User: The target is the subtilisin inhibitor-like protein from Amycolatopsis arida.

Target sequence: MPMFPFEPITACALTLACLGGPAAPPEASLTLSLYEVDGAAKTVTLHCAPAYGSHPDPQEACSSLAQAGGDLTKLPVKQQSCIMIYDPVKAVAHGIWRGKPVHFRATYPNSCVADSETGGVFGF

Starting minibinder: NNLSPEEKEERREILEYFLELKEKYGPRKWILFMISAAKKRAKYDEKLLALYEKLKARKDSVDEEFMKEITAEIKELIED

Folding the sequences together gives this model.
């Protein structure tokens, strides 16, 4: 009989599961869009801390955002070769970074430049 | 000039953006972007055709005087 009381380890595990409350919300949640001249658009979600979403590389994008302190006008340049074809894309971001609203609009001469000059935030 | 008001507005917006790009990129990259943009529009915009031909002829020999000439031409087209 005494051994059954020691199965409170299992019961304690259930009560110690005190209950992983709901995961803390991410520190950032952004909706990111790229628009082409013909009106076609791509839209992804990006969350940071932790990094996740439909963005193809949330870790890279979140690292760049953190380096810029959430200011999309100050994103680091990712070094890559881009051809100099004028095929403009309009980048739009809105959402929340560390409790503050984000609203960002910019035009880039092509999608490769949008990827490079935003540190991968608009690399989709 | 035979452009519609909408086509003139589009040209003006593109050329204003190219003045912004001039501040951001070196002259060779800037000229190459402009060649690409003007080429796409040359068949229906005679002023962009003329610009395209001028840029294409000098793409490998850009200097400060050429940059001033092109910048002034762009500003005139914006005012058109």
């Amino acid at each position: 009989m005494p051994m059954f009381p020691f199965e409170p380890i299992t019961a304690c595990a259930l009560t110690l599961a005190c209950l992983g409350g709901p995961a803390a919300p991410p520190e950032a949640s952004l909706t990111l869009s790229l628009y082409e001249v013909d009106g076609a658009a791509k839209t992804v979600t990006l969350h940071c801390a932790p990094a996740y979403g439909s963005h193809p590389d949330p870790q890279e994008a979140c690292s760049s955002l953190a380096q810029a302190g959430g200011d999309l006008t100050k994103l680091p340049v990712k070094q890559q070769s881009c051809i100099m074809i004028y095929d403009p894309v309009k980048a739009v971001a809105h959402g929340i970074w560390r409790g503050k609203p984000v609203h960002f609009r910019a035009t880039y001469p092509n999608s490769c430049v949008a990827d490079s000059e935003t540190g991968g935030v608009f690399g989709f | 000039n035979n452009l519609s008001p909408e086509e003139k507005e589009e040209r003006r917006e593109i050329l204003e953006y190219f003045l912004e790009l001039k501040e951001k990129y070196g002259p060779r990259k800037w000229i190459l972007f402009m060649i690409s943009a003007a080429k796409k529009r040359a068949k229906y915009d005679e002023k962009l055709l003329a610009l395209y031909e001028k840029l294409k002829a000098r793409k490998d020999s850009v200097d400060e005087e050429f940059m001033k000439e092109i910048t002034a031409e762009i500003k005139e087209l914006i005012e058109d």

All structures and changes in binding here are computed predictions, not measurements. What does L32A/F33V do to the binder?

Model: Predicted affinity falls sharply. In the baseline, L32 rests on the target's M84, and F33 lies against its M84, I85, Y86 and P109. The mutant has no reliable docked structure. Shrinking both side chains probably removes much of the hydrophobic contact, though their effects can't be separated.

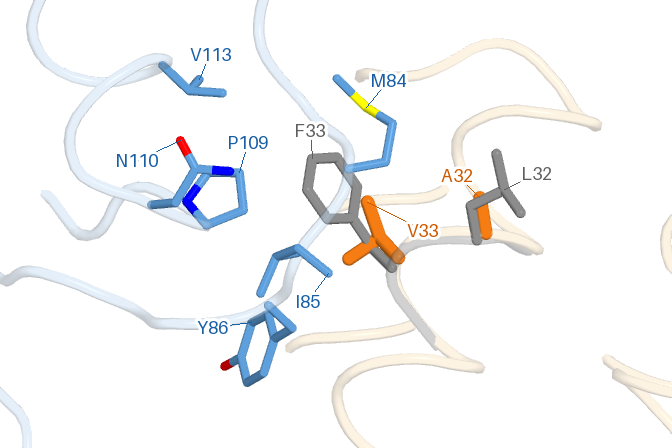
L32A/F33V laid onto the baseline pose near M84, I85, Y86 and P109, with old side chains gray, new ones orange and target residues blue. In every panel, a dashed line is a polar contact in that particular model; the text counts only contacts that most of the models share.

User: What about Y17F/F33Y?

Model: Predicted binding is essentially unchanged, so the baseline stays. Position 17 loses its hydrogen bond to the backbone of target T107, but still packs against Y86 and T107 and adds Y108. Y33 keeps M84, I85 and P109 but not Y86. The substitutions could each be neutral, or could cancel.

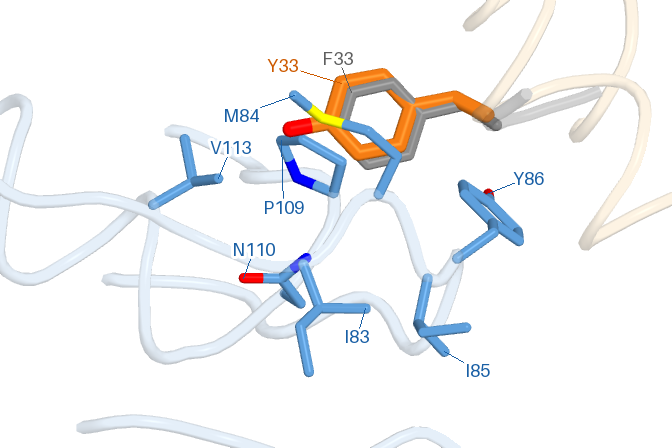
F33Y with target M84, I85, Y86 and P109.

User: And K40L?

Model: Predicted binding is greatly reduced. K40, on the binder's second helix, donates a hydrogen bond to the backbone of target Y86. Leucine's side chain cannot, and the model finds no convincing placement for the mutant. A hydrophobic group may suit this polar spot poorly.

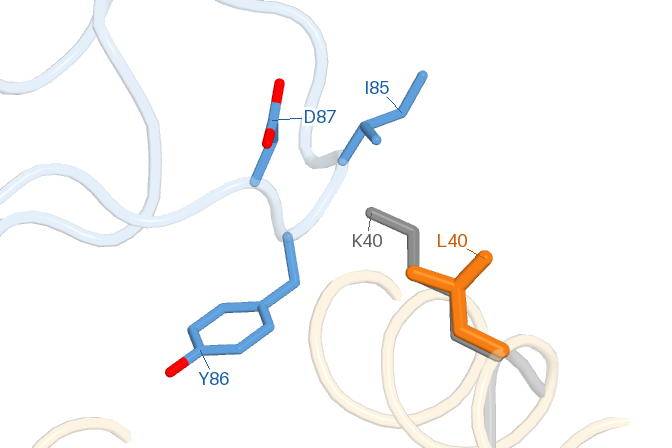
K40L beside target I85, Y86 and D87.

User: How does L32T/K40E fare?

Model: Predicted affinity holds about level, and neither substitution is kept. T32 still touches target M84, while E40 gives up the Y86 hydrogen bond and makes no lasting contact. That bond is apparently dispensable here, so its loss alone may not explain K40L. Glutamate, unlike leucine, is comfortable facing water.

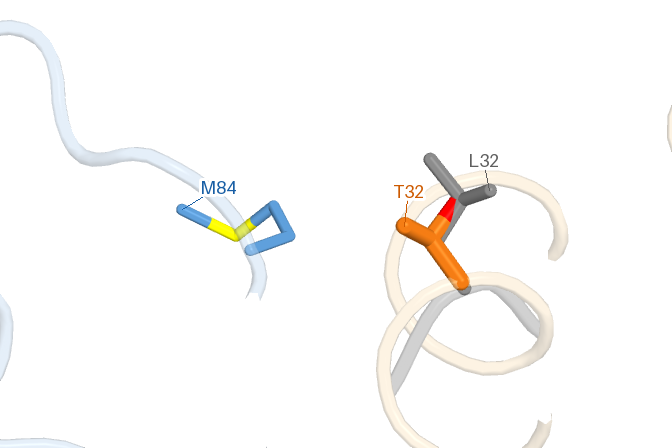
L32T next to target M84.

User: What happens with Y25M?

Model: There is a steep fall in predicted affinity. Y25, in the loop after the binder's first helix, packs against target P109 and hydrogen-bonds to E117. Methionine has neither the ring nor the hydroxyl, and the mutant's position on the target becomes uncertain. Either feature could matter.

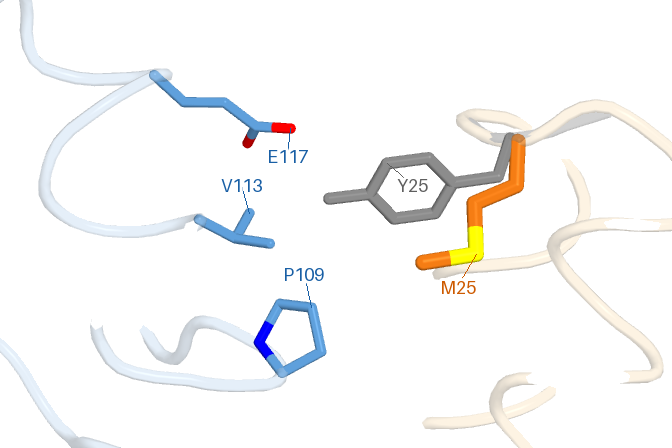
Y25M overlaid on the baseline pose, with target P109, V113 and E117.

User: What does L32I/K40M do?

Model: It leaves predicted binding much reduced. The baseline's contacts from L32 to target M84 and from K40 to the Y86 backbone give way to a complex that can't be modelled reliably. This echoes K40L, with another hydrophobic residue at 40, but L32I could equally be responsible.

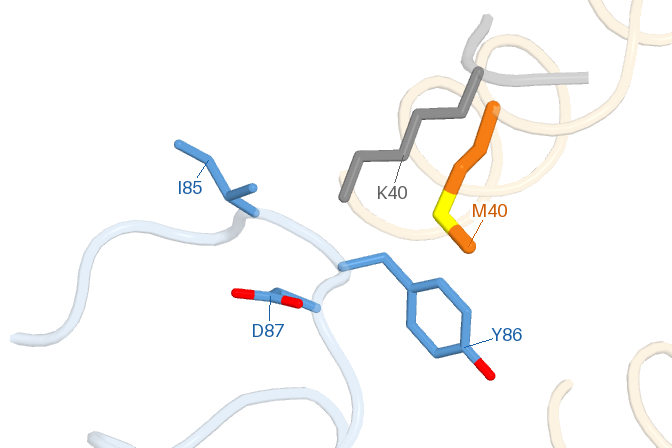
K40M near target I85, Y86 and D87.

User: And Y17I/K24R, in the first helix?

Model: Predicted affinity falls. I17 keeps target Y86 but loses both the packing and the hydrogen bond at T107. R24 bonds to the T107 backbone instead, abandoning the salt bridge K24 makes with E117. The lost ring, the lost ion pair or both may account for it.

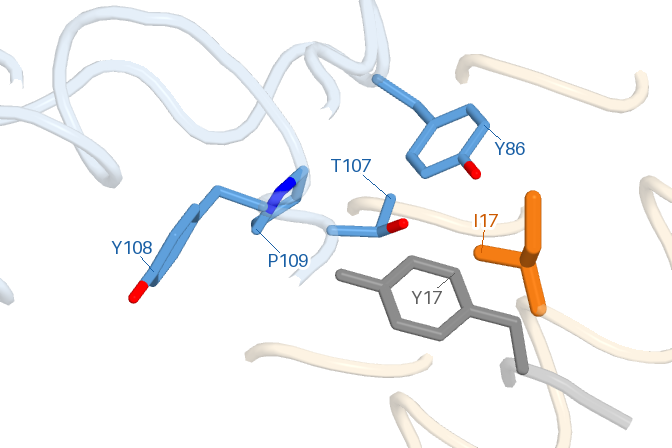
Y17I with target Y86, T107, Y108 and P109.

User: How about K40R/R41A?

Model: Predicted binding is reduced. R40 preserves the hydrogen bond to target Y86 and adds a salt bridge to D87, while A41 loses the slight brush R41 has with Y86. The contacts don't explain the decline, and either substitution could cause it.

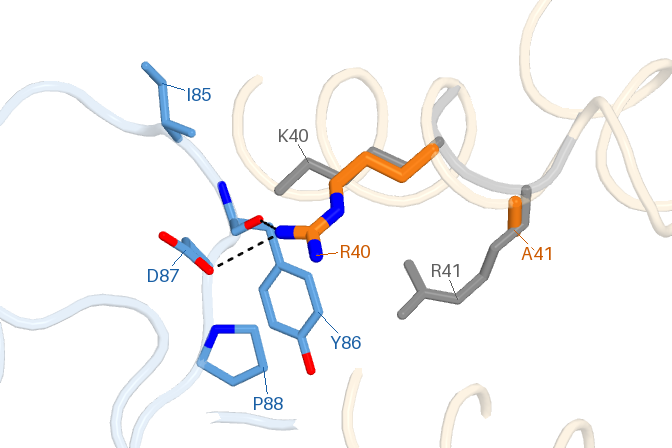
K40R/R41A alongside target Y86, D87 and P88.

User: What comes of F18L/F33H?

Model: Predicted affinity drops a long way. F18 normally packs on target Y86, and F33 on the M84 to Y86 stretch and P109. The mutant docks differently, with both new residues against target V37. Replacing two phenyl rings with a smaller aliphatic group and a polar ring plausibly weakens the original fit.

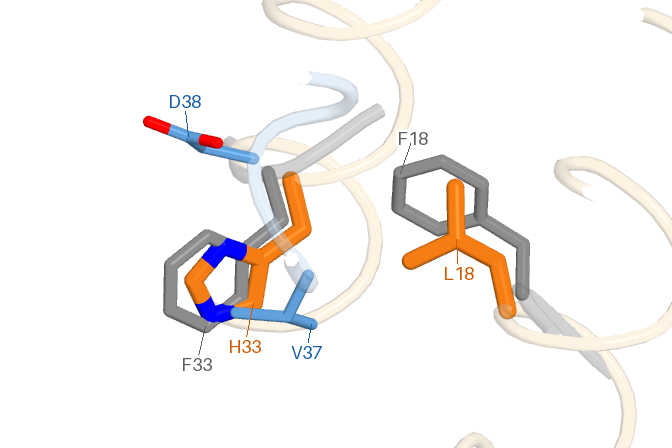
F18L/F33H near target V37 and D38, with the old binder laid onto the new pose.

User: What about Y17F alone?

Model: Predicted affinity rises, and this mutant becomes the baseline. F17 gives up the hydrogen bond to target T107, keeps packing on Y86 and T107, and gains Y108. Elsewhere, binder F33 loses touch with Y86. Without a hydroxyl to satisfy, the ring may settle better on this surface. The result also suggests that F33Y offsets the gain in Y17F/F33Y.

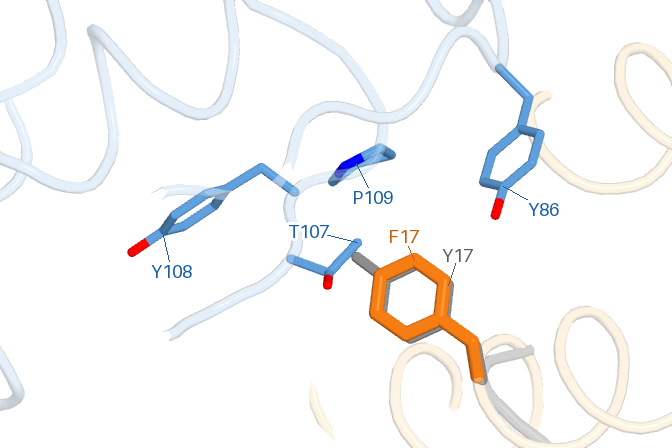
Y17F against target Y86, T107, Y108 and P109.

User: What does A37R/K40R do on that baseline?

Model: Predicted binding is severely reduced. Binder A37 sits against target Y86, whose backbone K40 bonds to, and with two arginines no dependable pose emerges. Arginine may be too bulky for alanine's place, although K40R could contribute, since it also appears in the weaker K40R/R41A.

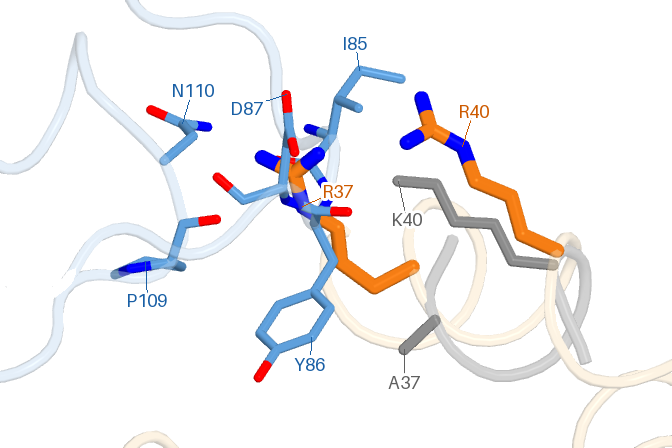
A37R/K40R superimposed on the baseline pose, near target I85, Y86 and D87.

User: And F17W?

Model: Predicted affinity falls heavily. Tryptophan keeps phenylalanine's contacts with target Y86, T107 and Y108, and reaches P88 and P109 too. Those contacts don't account for the loss. The larger ring might strain the fit, and touching more residues need not mean complementing them better.

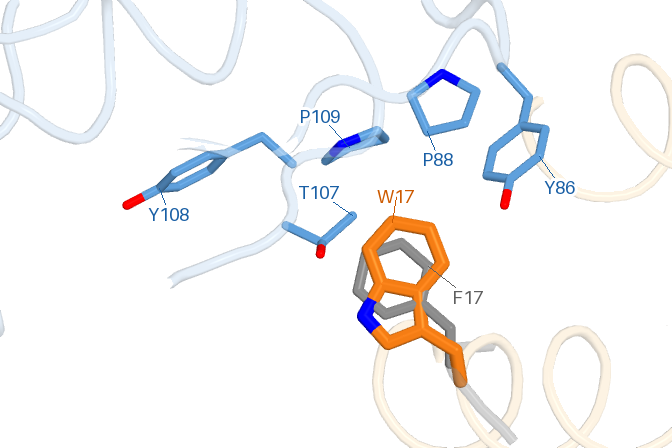
F17W among target Y86, P88, T107, Y108 and P109.

User: How does I14Y turn out?

Model: The reduction in predicted binding is large. I14, on the binder's first helix, only grazes target Y86, and Y14 makes no consistent contact. So small a difference leaves the result unexplained, though the bulky ring might disturb the binder's own packing.

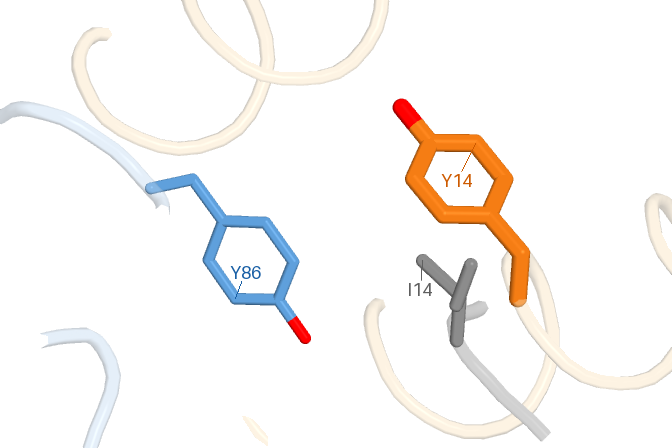
I14Y near target Y86.

User: What about L32I by itself?

Model: Predicted affinity drops steeply. Isoleucine touches target M84 just as leucine does, so the contacts offer no reason. Branching close to the backbone can be awkward in a helix, but threonine shares that feature and is tolerated in L32T/K40E. L32I may also account for part of the L32I/K40M result.

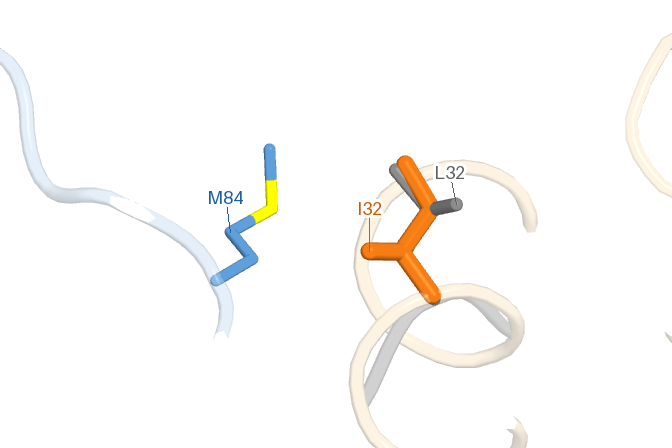
L32I beside target M84.

User: What does F17K do?

Model: Predicted binding is reduced. Lysine scarcely reaches target Y86 and loses T107 and Y108. Binder L21 and F33 pick up Y86, and Y25 picks up target V113, but this evidently doesn't compensate. A flexible, charged chain is probably a poor replacement for a flat hydrophobic ring here.

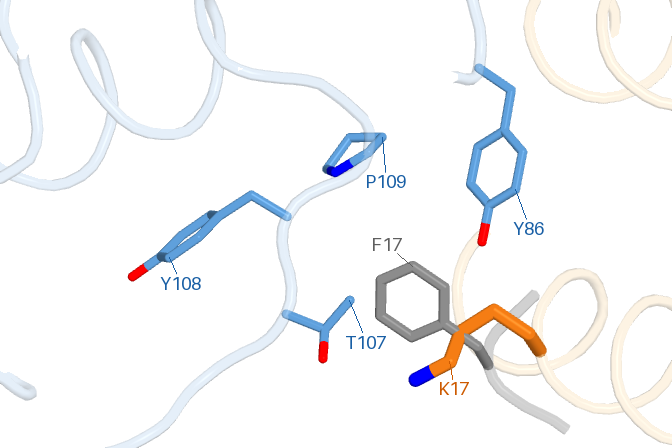
F17K with target Y86, T107, Y108 and P109.

User: And L32N?

Model: Predicted affinity falls, though less than with L32I. Asparagine still contacts target M84, and its polar amide may pair less well with methionine. Polarity can't be the whole story, given the isoleucine and threonine results.

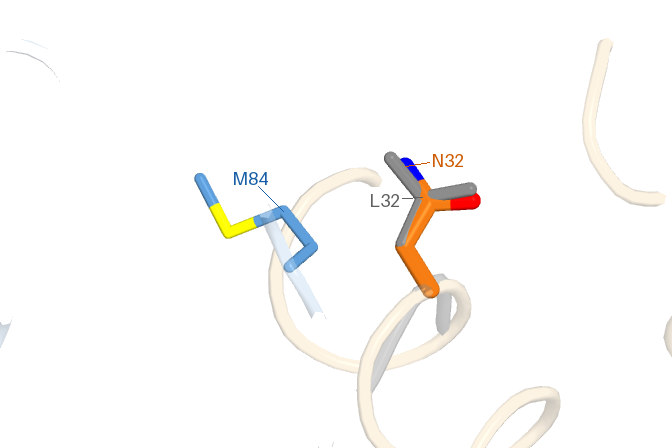
L32N next to target M84.

User: How does F18M/V62I do?

Model: Predicted binding is improved, and both substitutions enter the baseline. M18 packs on target Y86 as F18 does, and binder position 62, in a loop, has no steady target contact before or after. Binder F17 and L21 now reach target P109, while Y25 leaves it. Flexible methionine may let the first helix settle differently, but an indirect effect of V62I can't be excluded.

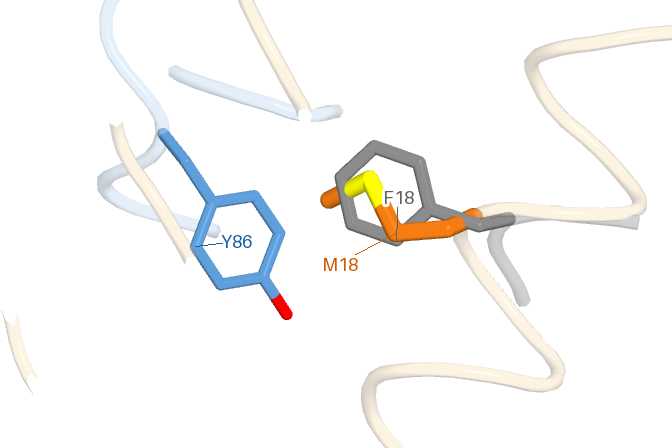
F18M against target Y86.

User: What about F17T/K29I?

Model: Predicted affinity falls, so the baseline stands. F17 spans target Y86, T107, Y108 and P109, whereas threonine reaches only T107. I29 just skims target M84, where K29 packs. Binder Y25 regains P109 and F33 regains Y86, while I14 loses Y86. Losing the ring is a likely cause, in line with F17K, but K29I may contribute.

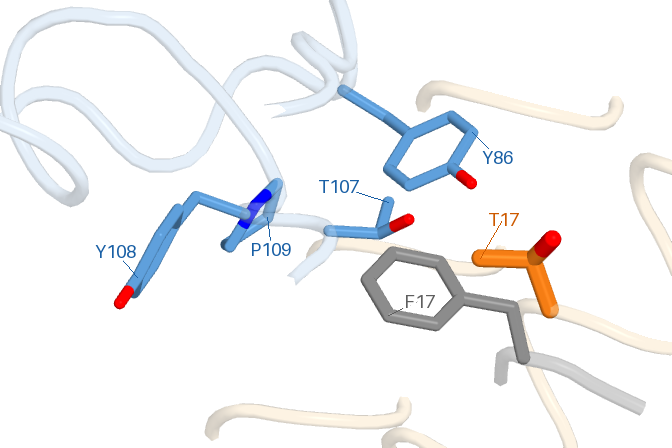
F17T with target Y86, T107, Y108 and P109.

User: Which design is best overall?

Model: It is the one carrying Y17F/F18M/V62I, with predicted binding greatly improved over the start and a confidently modelled interface.

Its sequence: NNLSPEEKEERREILEFMLELKEKYGPRKWILFMISAAKKRAKYDEKLLALYEKLKARKDSIDEEFMKEITAEIKELIED

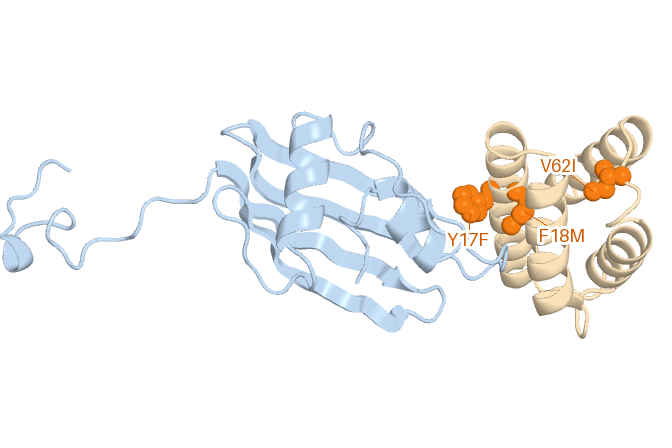
The final complex, with the target pale blue, the binder pale orange and the side chains that differ from the start as orange spheres.

User: What does this target want from a binder?

Model: The predictions favor hydrophobic cover over two target stretches, M84 to Y86 and T107 to P109. Binder position 17 bridges them and does best as phenylalanine, ahead of tyrosine, tryptophan or lysine. I14, M18 and small A37 gather around target Y86, and L21 meets P109. F33 covers target M84, I85 and P109, while K29 and L32 also lie on M84, with no replacement outdoing leucine.

Polar contacts complete the modelled interface. Binder K24 and Y25 engage target E117, S36 and K40 hydrogen-bond to the Y86 backbone, and K40 also pairs with D87.

The predictions argue against tyrosine at binder position 14, methionine at 25, isoleucine or asparagine at 32, and hydrophobic residues at 40. Less certainly, since the evidence comes from double mutants, they discourage shrinking F33 or enlarging A37.